User: One isoleucine on a target strand meets four aromatic residues of my nanobody. The target is a DUF497-containing protein from the Patescibacteria group.

Target: MSSKQANFRLVWDNWNKKHIEKHSVTTTEVEEVYKSPVAIKQSYLGRTMVFGKTKNGRFLTIVLSFGEEKDAYVVSARDMSKNERKIYYEKTKTSSAI

Starting nanobody: QVQLQESGGGLVMTGGSLRLSCAVSGRTLSSYSMAWFRQAPGKEREFVSGMTKGGGFTYSADSVKDRFTISRDKTKNTVYLQMNSLKPEDTAVYYCAAGRRFVFDLSDLLTDADYWGQGTQVTVSS

Predicted complex (target, then binder):
């Protein structure tokens, strides 16, 4: 029942690009999910998880750390776990007007 | 202790604009996810718009997403709701809420918020 908007740009460096390669995830796929997140989880440790689907239908979990300069550092990106995918489907069913 | 104080409500004609403010005292607003809710007579309190802790994401109910904008001013420790193209259906008491955590949707602050303001009345006349 709500639209979500990301307010900060993603920060990429050689370290995090190489890290997401381990999961066969590209920066393009991460950017696609970040623009249209389905669900967001914030932990007490300052990390934020973003759940969504790429244009080609791939289900990703993105882990972000927010800096003071209005940017979001990509800590990791990978395919959703089975538990995360179950929660994702529950949220999309609840929000069926997507 | 944290207190939330809404202001900026009033009477406005259909098509008009208002800006609501929610001043946060006691702690920096950066520690909280912030949301606006509203309650019309005879209806349940409903989510309007919210901003995650640190300001990274903004949420808006579909009924207001092209007309209402949430923002913040960290130096004034204040969250705003800019309401444009107001309709009689927007008539309600508007409440500011603050919470330290949420899972998946800021509308969950309806049950999970740590603090609420007392509300400010918005009346939109035709």
């Amino acid at each position: 029942m709500s639209s979500k908007q990301a307010n900060f740009r993603l920060v990429w460096d050689n370290w995090n690009k190489k890290h997401i390669e381990k999961h066969s995830v590209t920066t393009t796929e991460v950017e696609e999910v970040y623009k249209s997140p389905v669900a967001i989880k914030q932990s007490y440790l300052g990390r934020t998880m973003v759940f969504g689907k790429t244009k080609n239908g791939r289900f990703l979990t993105i882990v972000l750390s927010f800096g003071e300069e209005k940017d979001a550092y990509v800590v990791s990106a990978r395919d959703m776990s089975k538990n995360e995918r179950k929660i994702y489907y529950e949220k999309t069913k609840t929000s069926s007007a997507i | 202790q944290v207190q939330l104080q809404e202001s900026g409500g009033g009477l406005v004609m259909t098509g008009g604009s208002l800006r609501l403010s929610c001043a946060v005292s006691g702690r920096t607003l950066s520690s909280y996810s912030m949301a606006w809710f509203r309650q019309a007579p005879g209806k349940e309190r409903e989510f309007v718009s919210g901003m995650t802790k640190g300001g990274g994401f903004t949420y808006s109910a579909d009924s207001v997403k092209d007309r209402f904008t949430i923002s913040r001013d960290k130096t004034k420790n204040t969250v705003y709701l800019q309401m444009n193209s107001l309709k009689p259906e927007d008539t309600a008491v508007y409440y500011c809420a603050a919470g330290r955590r949420f899972v998946f949707d800021l509308s969950d602050l309806l049950t999970d918020a740590d603090y609420w303001g007392q509300g400010t009345q918005v009346t939109v006349s035709s």

How do they fit together?

Expert: The complexes are models, and every binding outcome is predicted from them rather than measured. With each chain numbered sequentially, that isoleucine is Ile40. Binder Phe57 and Tyr59 in CDR2 and Phe102 in CDR3 rest against it, while Phe104 hydrogen-bonds to its backbone. Binder Gly56, Thr58, Ser60 and Asp62 pair backbone to backbone with the target's N-terminal stretch.

User: What does G56L do?

Expert: It ranks better and becomes the current lead. Leucine keeps glycine's backbone bond to target Asn7 and adds packing against Phe8, Thr48 and Phe66, probably covering a largely nonpolar patch. Binder Phe57 trades target Leu64 and Phe66 for Gln5.

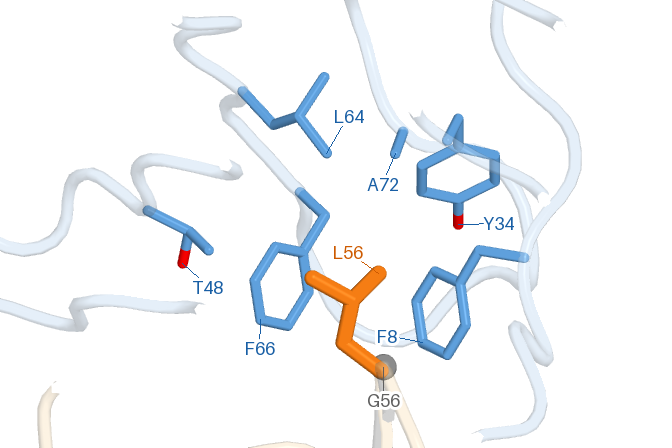
G56L, with the old residue gray, the new one orange, and target residues including Phe8, Thr48 and Phe66 blue. Each close-up shows one of several predicted models, with close polar atoms joined by dashes; only those that persist from model to model count as bonds in the text.

User: And S33N+K53R+L56G+F102P?

Expert: This underperforms badly in silico. No reliable pose emerges, so the new contacts are unknown. It removes the leucine's packing and alters three binder residues near target Gln42, but no single mutation can be blamed.

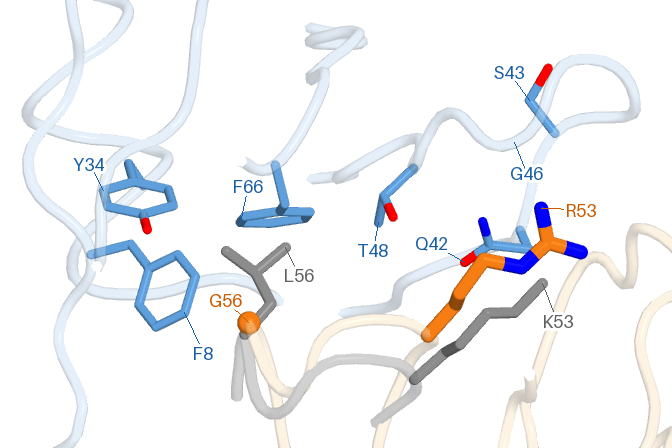
L56G and K53R near target Phe8, Gln42 and Ser43.

User: How about G54F+L56G+F102Y+F104P?

Expert: It ranks far worse, with no dependable placement. Binder Leu56 goes again, as does the Phe104 ring that lies against target Ala39 and Lys91. Phenylalanine at binder position 54 might also crowd target Phe8 and Phe66.

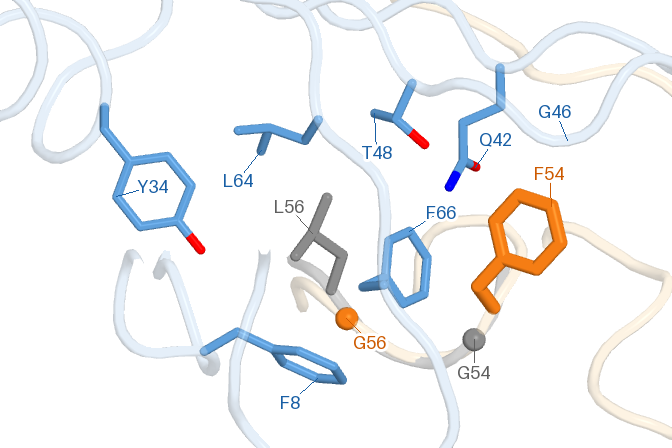
L56G and G54F overlaid on the earlier pose, near target Phe8 and Phe66.

User: What comes of T52D+G54Y+F57Y+F104Y?

Expert: The variant ranks far worse and cannot be placed with confidence. Binder Thr52 only grazes target Gln42, and binder Gly54 grazes Phe8 and Phe66. Charge or bulk there could disturb CDR2, though this trial cannot separate the four mutations.

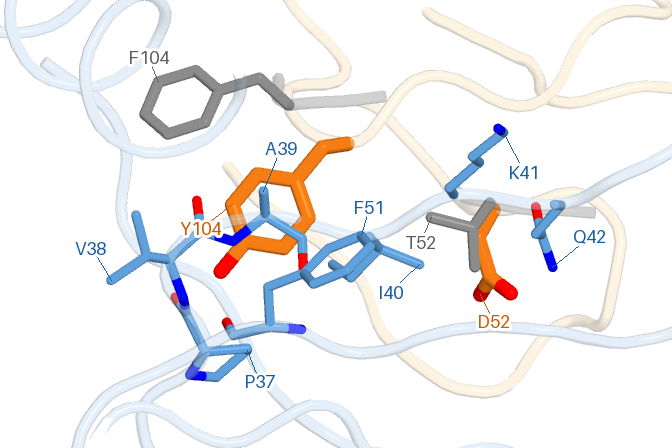
F104Y and T52D overlaid on the earlier pose, near target Ala39, Ile40 and Gln42.

User: And F57Y alone?

Expert: It outperforms the current lead in silico and is carried forward with G56L. The ring still meets target Ala6, Tyr34, Pro37 and Ile40, gives up Gln5 and Val50, and gains a hydrogen bond to the Tyr34 backbone. The added hydroxyl plausibly anchors an already well-packed ring.

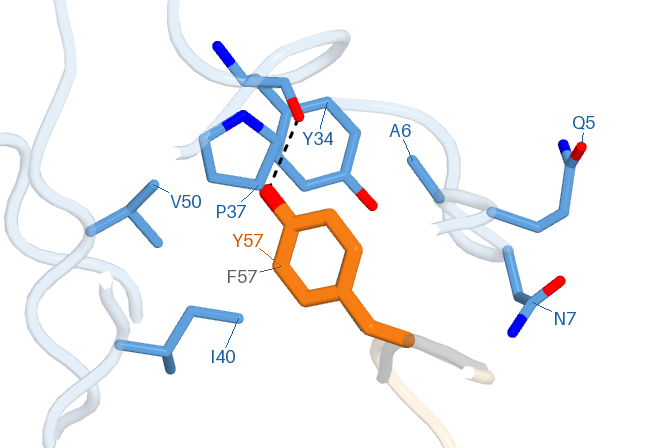
F57Y among target Ala6, Tyr34, Pro37 and Ile40.

User: What happens with F104W?

Expert: The ranking is about level, so the lead keeps Phe104. Tryptophan retains target Ile87, Lys91 and the Ile40 backbone bond, exchanging Ala39 for Lys41 and Phe51. Binder Ser60 and Asp62 lose their backbone bonds to the target, perhaps offsetting any benefit of the larger ring.

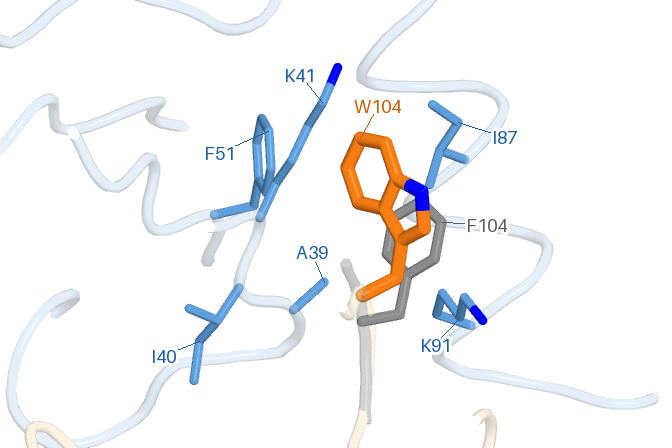
F104W beside target Phe51, Ile87 and Lys91.

User: How does S33L+G55A+F104W+D105N fare?

Expert: It ranks better, and all four mutations join the current lead. Trp104 adds target Phe51 to the Ala39, Ile87 and Lys91 contacts but loses the Ile40 backbone bond. Binder position 33 still brushes Gln42, 55 keeps its bond to Asn7, and 105 remains peripheral. Framework Lys65 now reaches target Ser3, and framework Arg72 forms a salt bridge with target Glu68. The credit belongs to the combination.

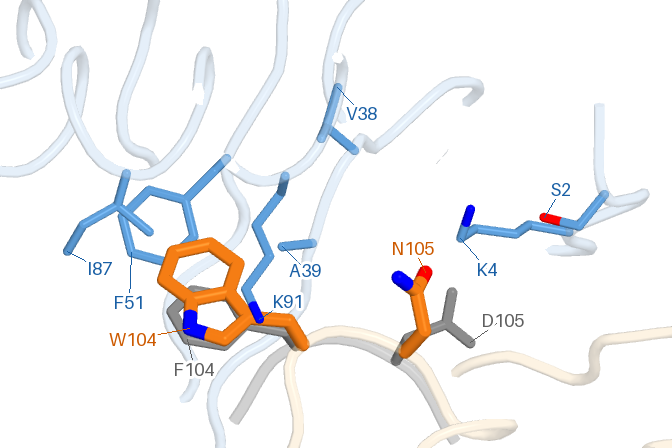
F104W and D105N near target Lys4, Val38, Phe51 and Ile87.

User: What about Y57N?

Expert: That ranks far worse, leaving the pose uncertain. Asparagine can hydrogen-bond, but is probably too short to reach the target's Tyr34 backbone or replace the ring against Pro37 and Ile40.

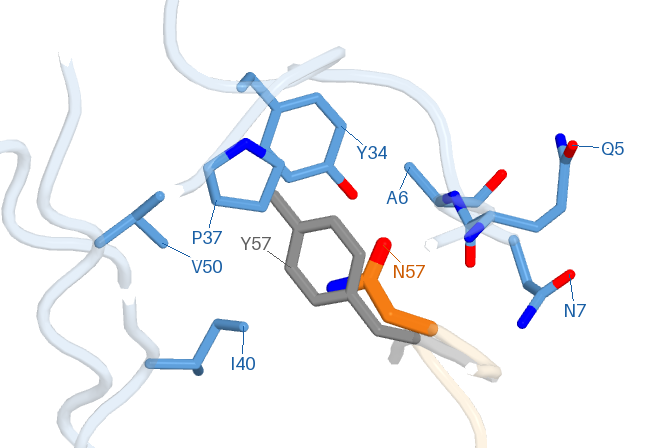
Y57N overlaid on the earlier pose, near target Tyr34, Pro37 and Ile40.

User: And L33D?

Expert: In silico it underperforms heavily, with no trustworthy pose. Leucine makes only glancing contact with target Gln42, so the contacts don't explain the drop. A negative charge may be poorly tolerated here.

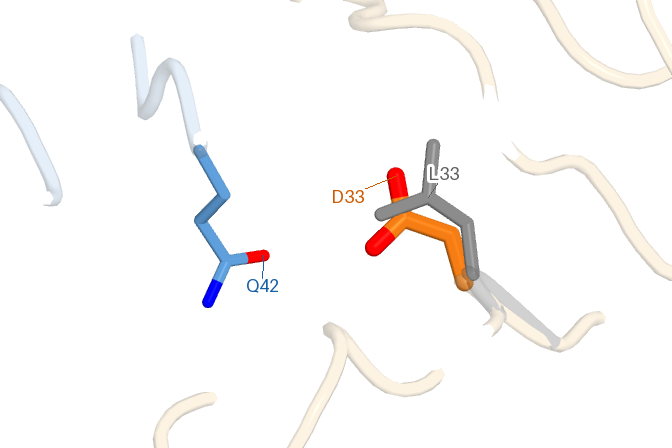
L33D overlaid on the earlier pose, beside target Gln42.

User: What does G54E+A55S+T58R+D108E give?

Expert: It ranks far worse, and its placement is unresolved. In the current lead, Ala55 and Thr58 both bond to target Asn7, which a long arginine might disrupt. Binder Glu54 could also repel nearby target Glu68. Neither idea is tested separately.

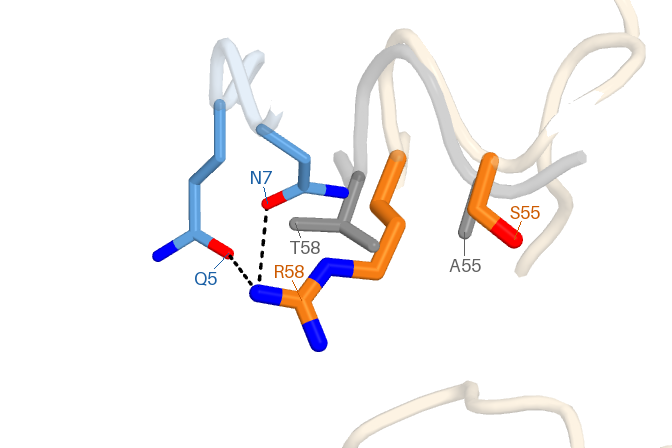
T58R and A55S beside target Gln5 and Asn7.

User: And L56G by itself?

Expert: The reversion ranks far worse. The backbone bond to target Asn7 survives, but this position's packing against Phe8, Tyr34, Thr48 and Phe66 disappears. Links to target Gln42 and Glu68 also break, despite some new packing elsewhere. This supports a role for the leucine side chain itself.

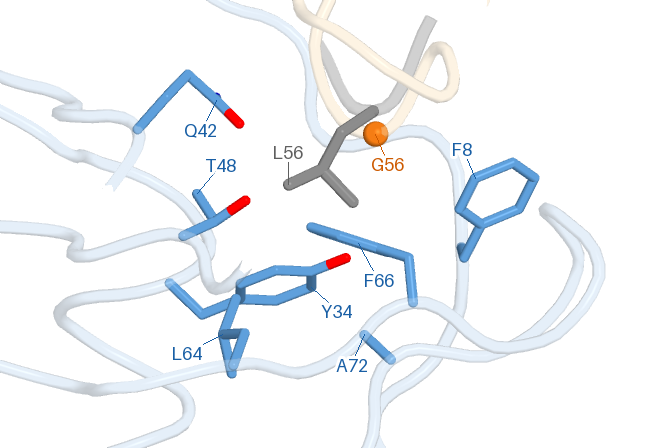
L56G facing target Phe8, Tyr34, Thr48 and Phe66.

User: How does Y57R compare?

Expert: It underperforms the current lead by a wide margin in silico, without a credible pose. Arginine has reach, but its flexible, charged side chain seems ill suited to the mostly nonpolar pocket that holds tyrosine.

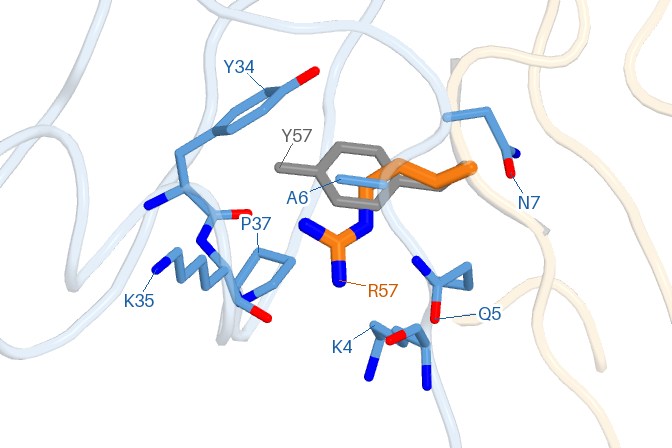
Y57R overlaid on the earlier pose, near target Ala6, Tyr34 and Pro37.

User: What about S30T+G54V+Y57Q+Y59S?

Expert: This set ranks far worse and has no reliable placement. It removes two binder rings from target Ile40, a plausible cause, although the changes near target Glu68 may contribute too.

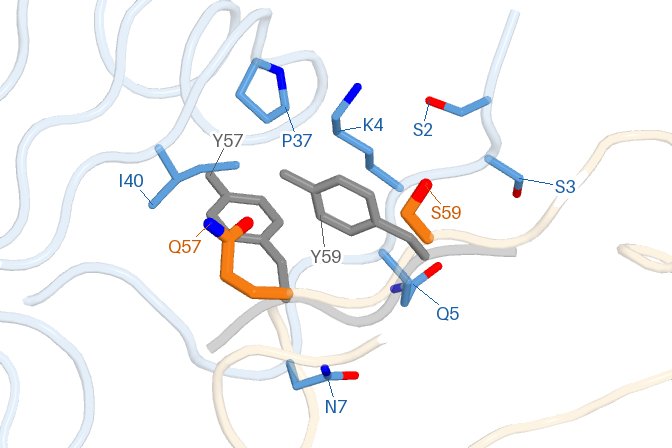
Y57Q and Y59S overlaid on the earlier pose, near target Lys4, Pro37 and Ile40.

User: And K53E+L56F+Y57F+Y59G?

Expert: It underperforms sharply in silico, with its pose in doubt. The binder reverses a charge beside target Gln42, enlarges the side chain facing Phe8, drops the hydroxyl bonded to Tyr34, and loses a ring against Lys4 and Ile40. Their separate costs are unknown.

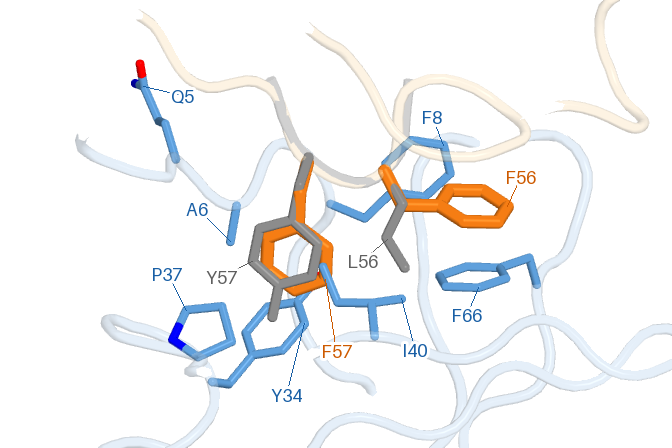
L56F and Y57F near target Phe8, Tyr34 and Phe66.

User: What does Y57Q do alone?

Expert: It ranks far worse, and no convincing pose appears. Like asparagine and arginine, glutamine offers hydrogen bonding without a ring, which suggests that aromatic packing against target Tyr34, Pro37 and Ile40 is the main requirement.

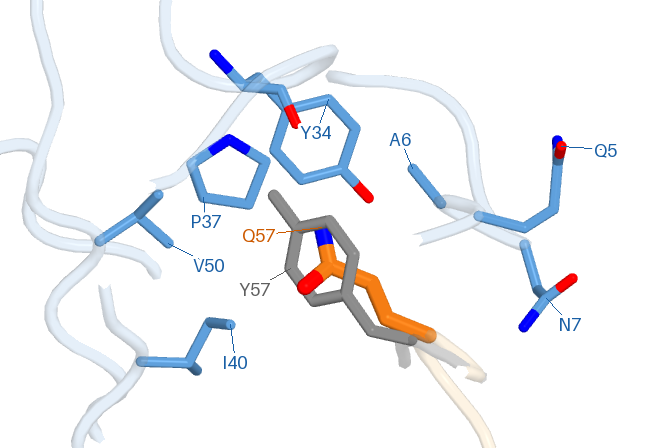
Y57Q overlaid on the earlier pose, near target Tyr34, Pro37 and Ile40.

User: And S30N?

Expert: This one ranks worse. Ser30 in the binder's CDR1 hydrogen-bonds to target Glu68, whereas asparagine hardly contacts it. Binder Arg72 also loses its salt bridge to Glu68, and Tyr57 its contact with target Gln5. The short hydroxyl may fit this carboxylate better than an amide does.

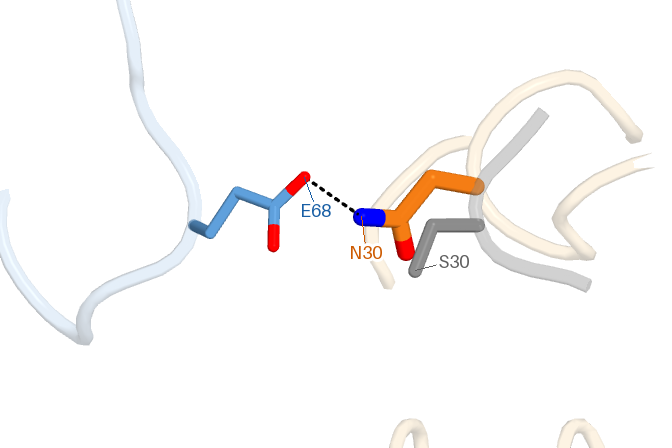
S30N beside target Glu68.

User: Which design is best overall?

Expert: The one carrying S33L+G55A+G56L+F57Y+F104W+D105N. It ranks far better than the start, with moderate confidence in its predicted interface.

Final nanobody: QVQLQESGGGLVMTGGSLRLSCAVSGRTLSSYLMAWFRQAPGKEREFVSGMTKGALYTYSADSVKDRFTISRDKTKNTVYLQMNSLKPEDTAVYYCAAGRRFVWNLSDLLTDADYWGQGTQVTVSS

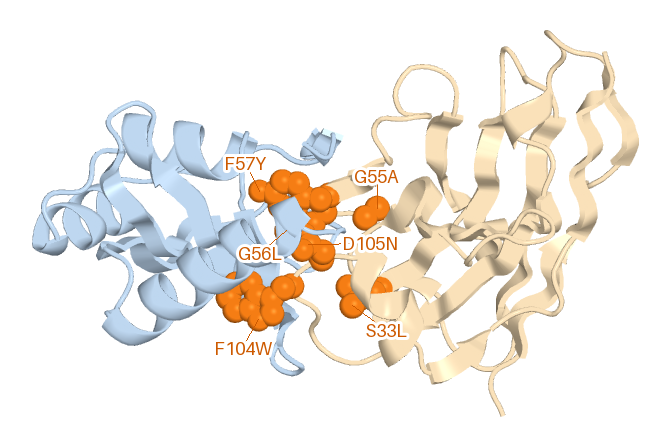
The final complex, with the target pale blue, the binder pale orange and side chains that differ from the start as orange spheres.

User: So what does this target want from a binder?

Expert: The predictions favor a CDR2 that pairs its backbone with the target's N-terminal stretch and supplies two anchors. One is leucine at 56, against target Phe8, Tyr34, Thr48 and Phe66. The other is an aromatic ring at 57, preferably tyrosine, which also bonds to the target's Tyr34 backbone.

Around these, the model places binder Tyr59 and Phe102 on target Ile40, and a large aromatic at 104 against Ala39, Ile87 and Lys91, where phenylalanine and tryptophan rank alike in a direct swap. Binder Ser30, Arg72 and Lys74 offer a hydroxyl and positive charges to the target's acidic Glu68 and Glu69 loop.

The predictions argue against glycine at 56, ringless polar residues at 57, aspartate at 33 and asparagine at 30. Larger residues at 54, small ones at 59 and prolines in CDR3 are only suspect, since they appear solely alongside other mutations.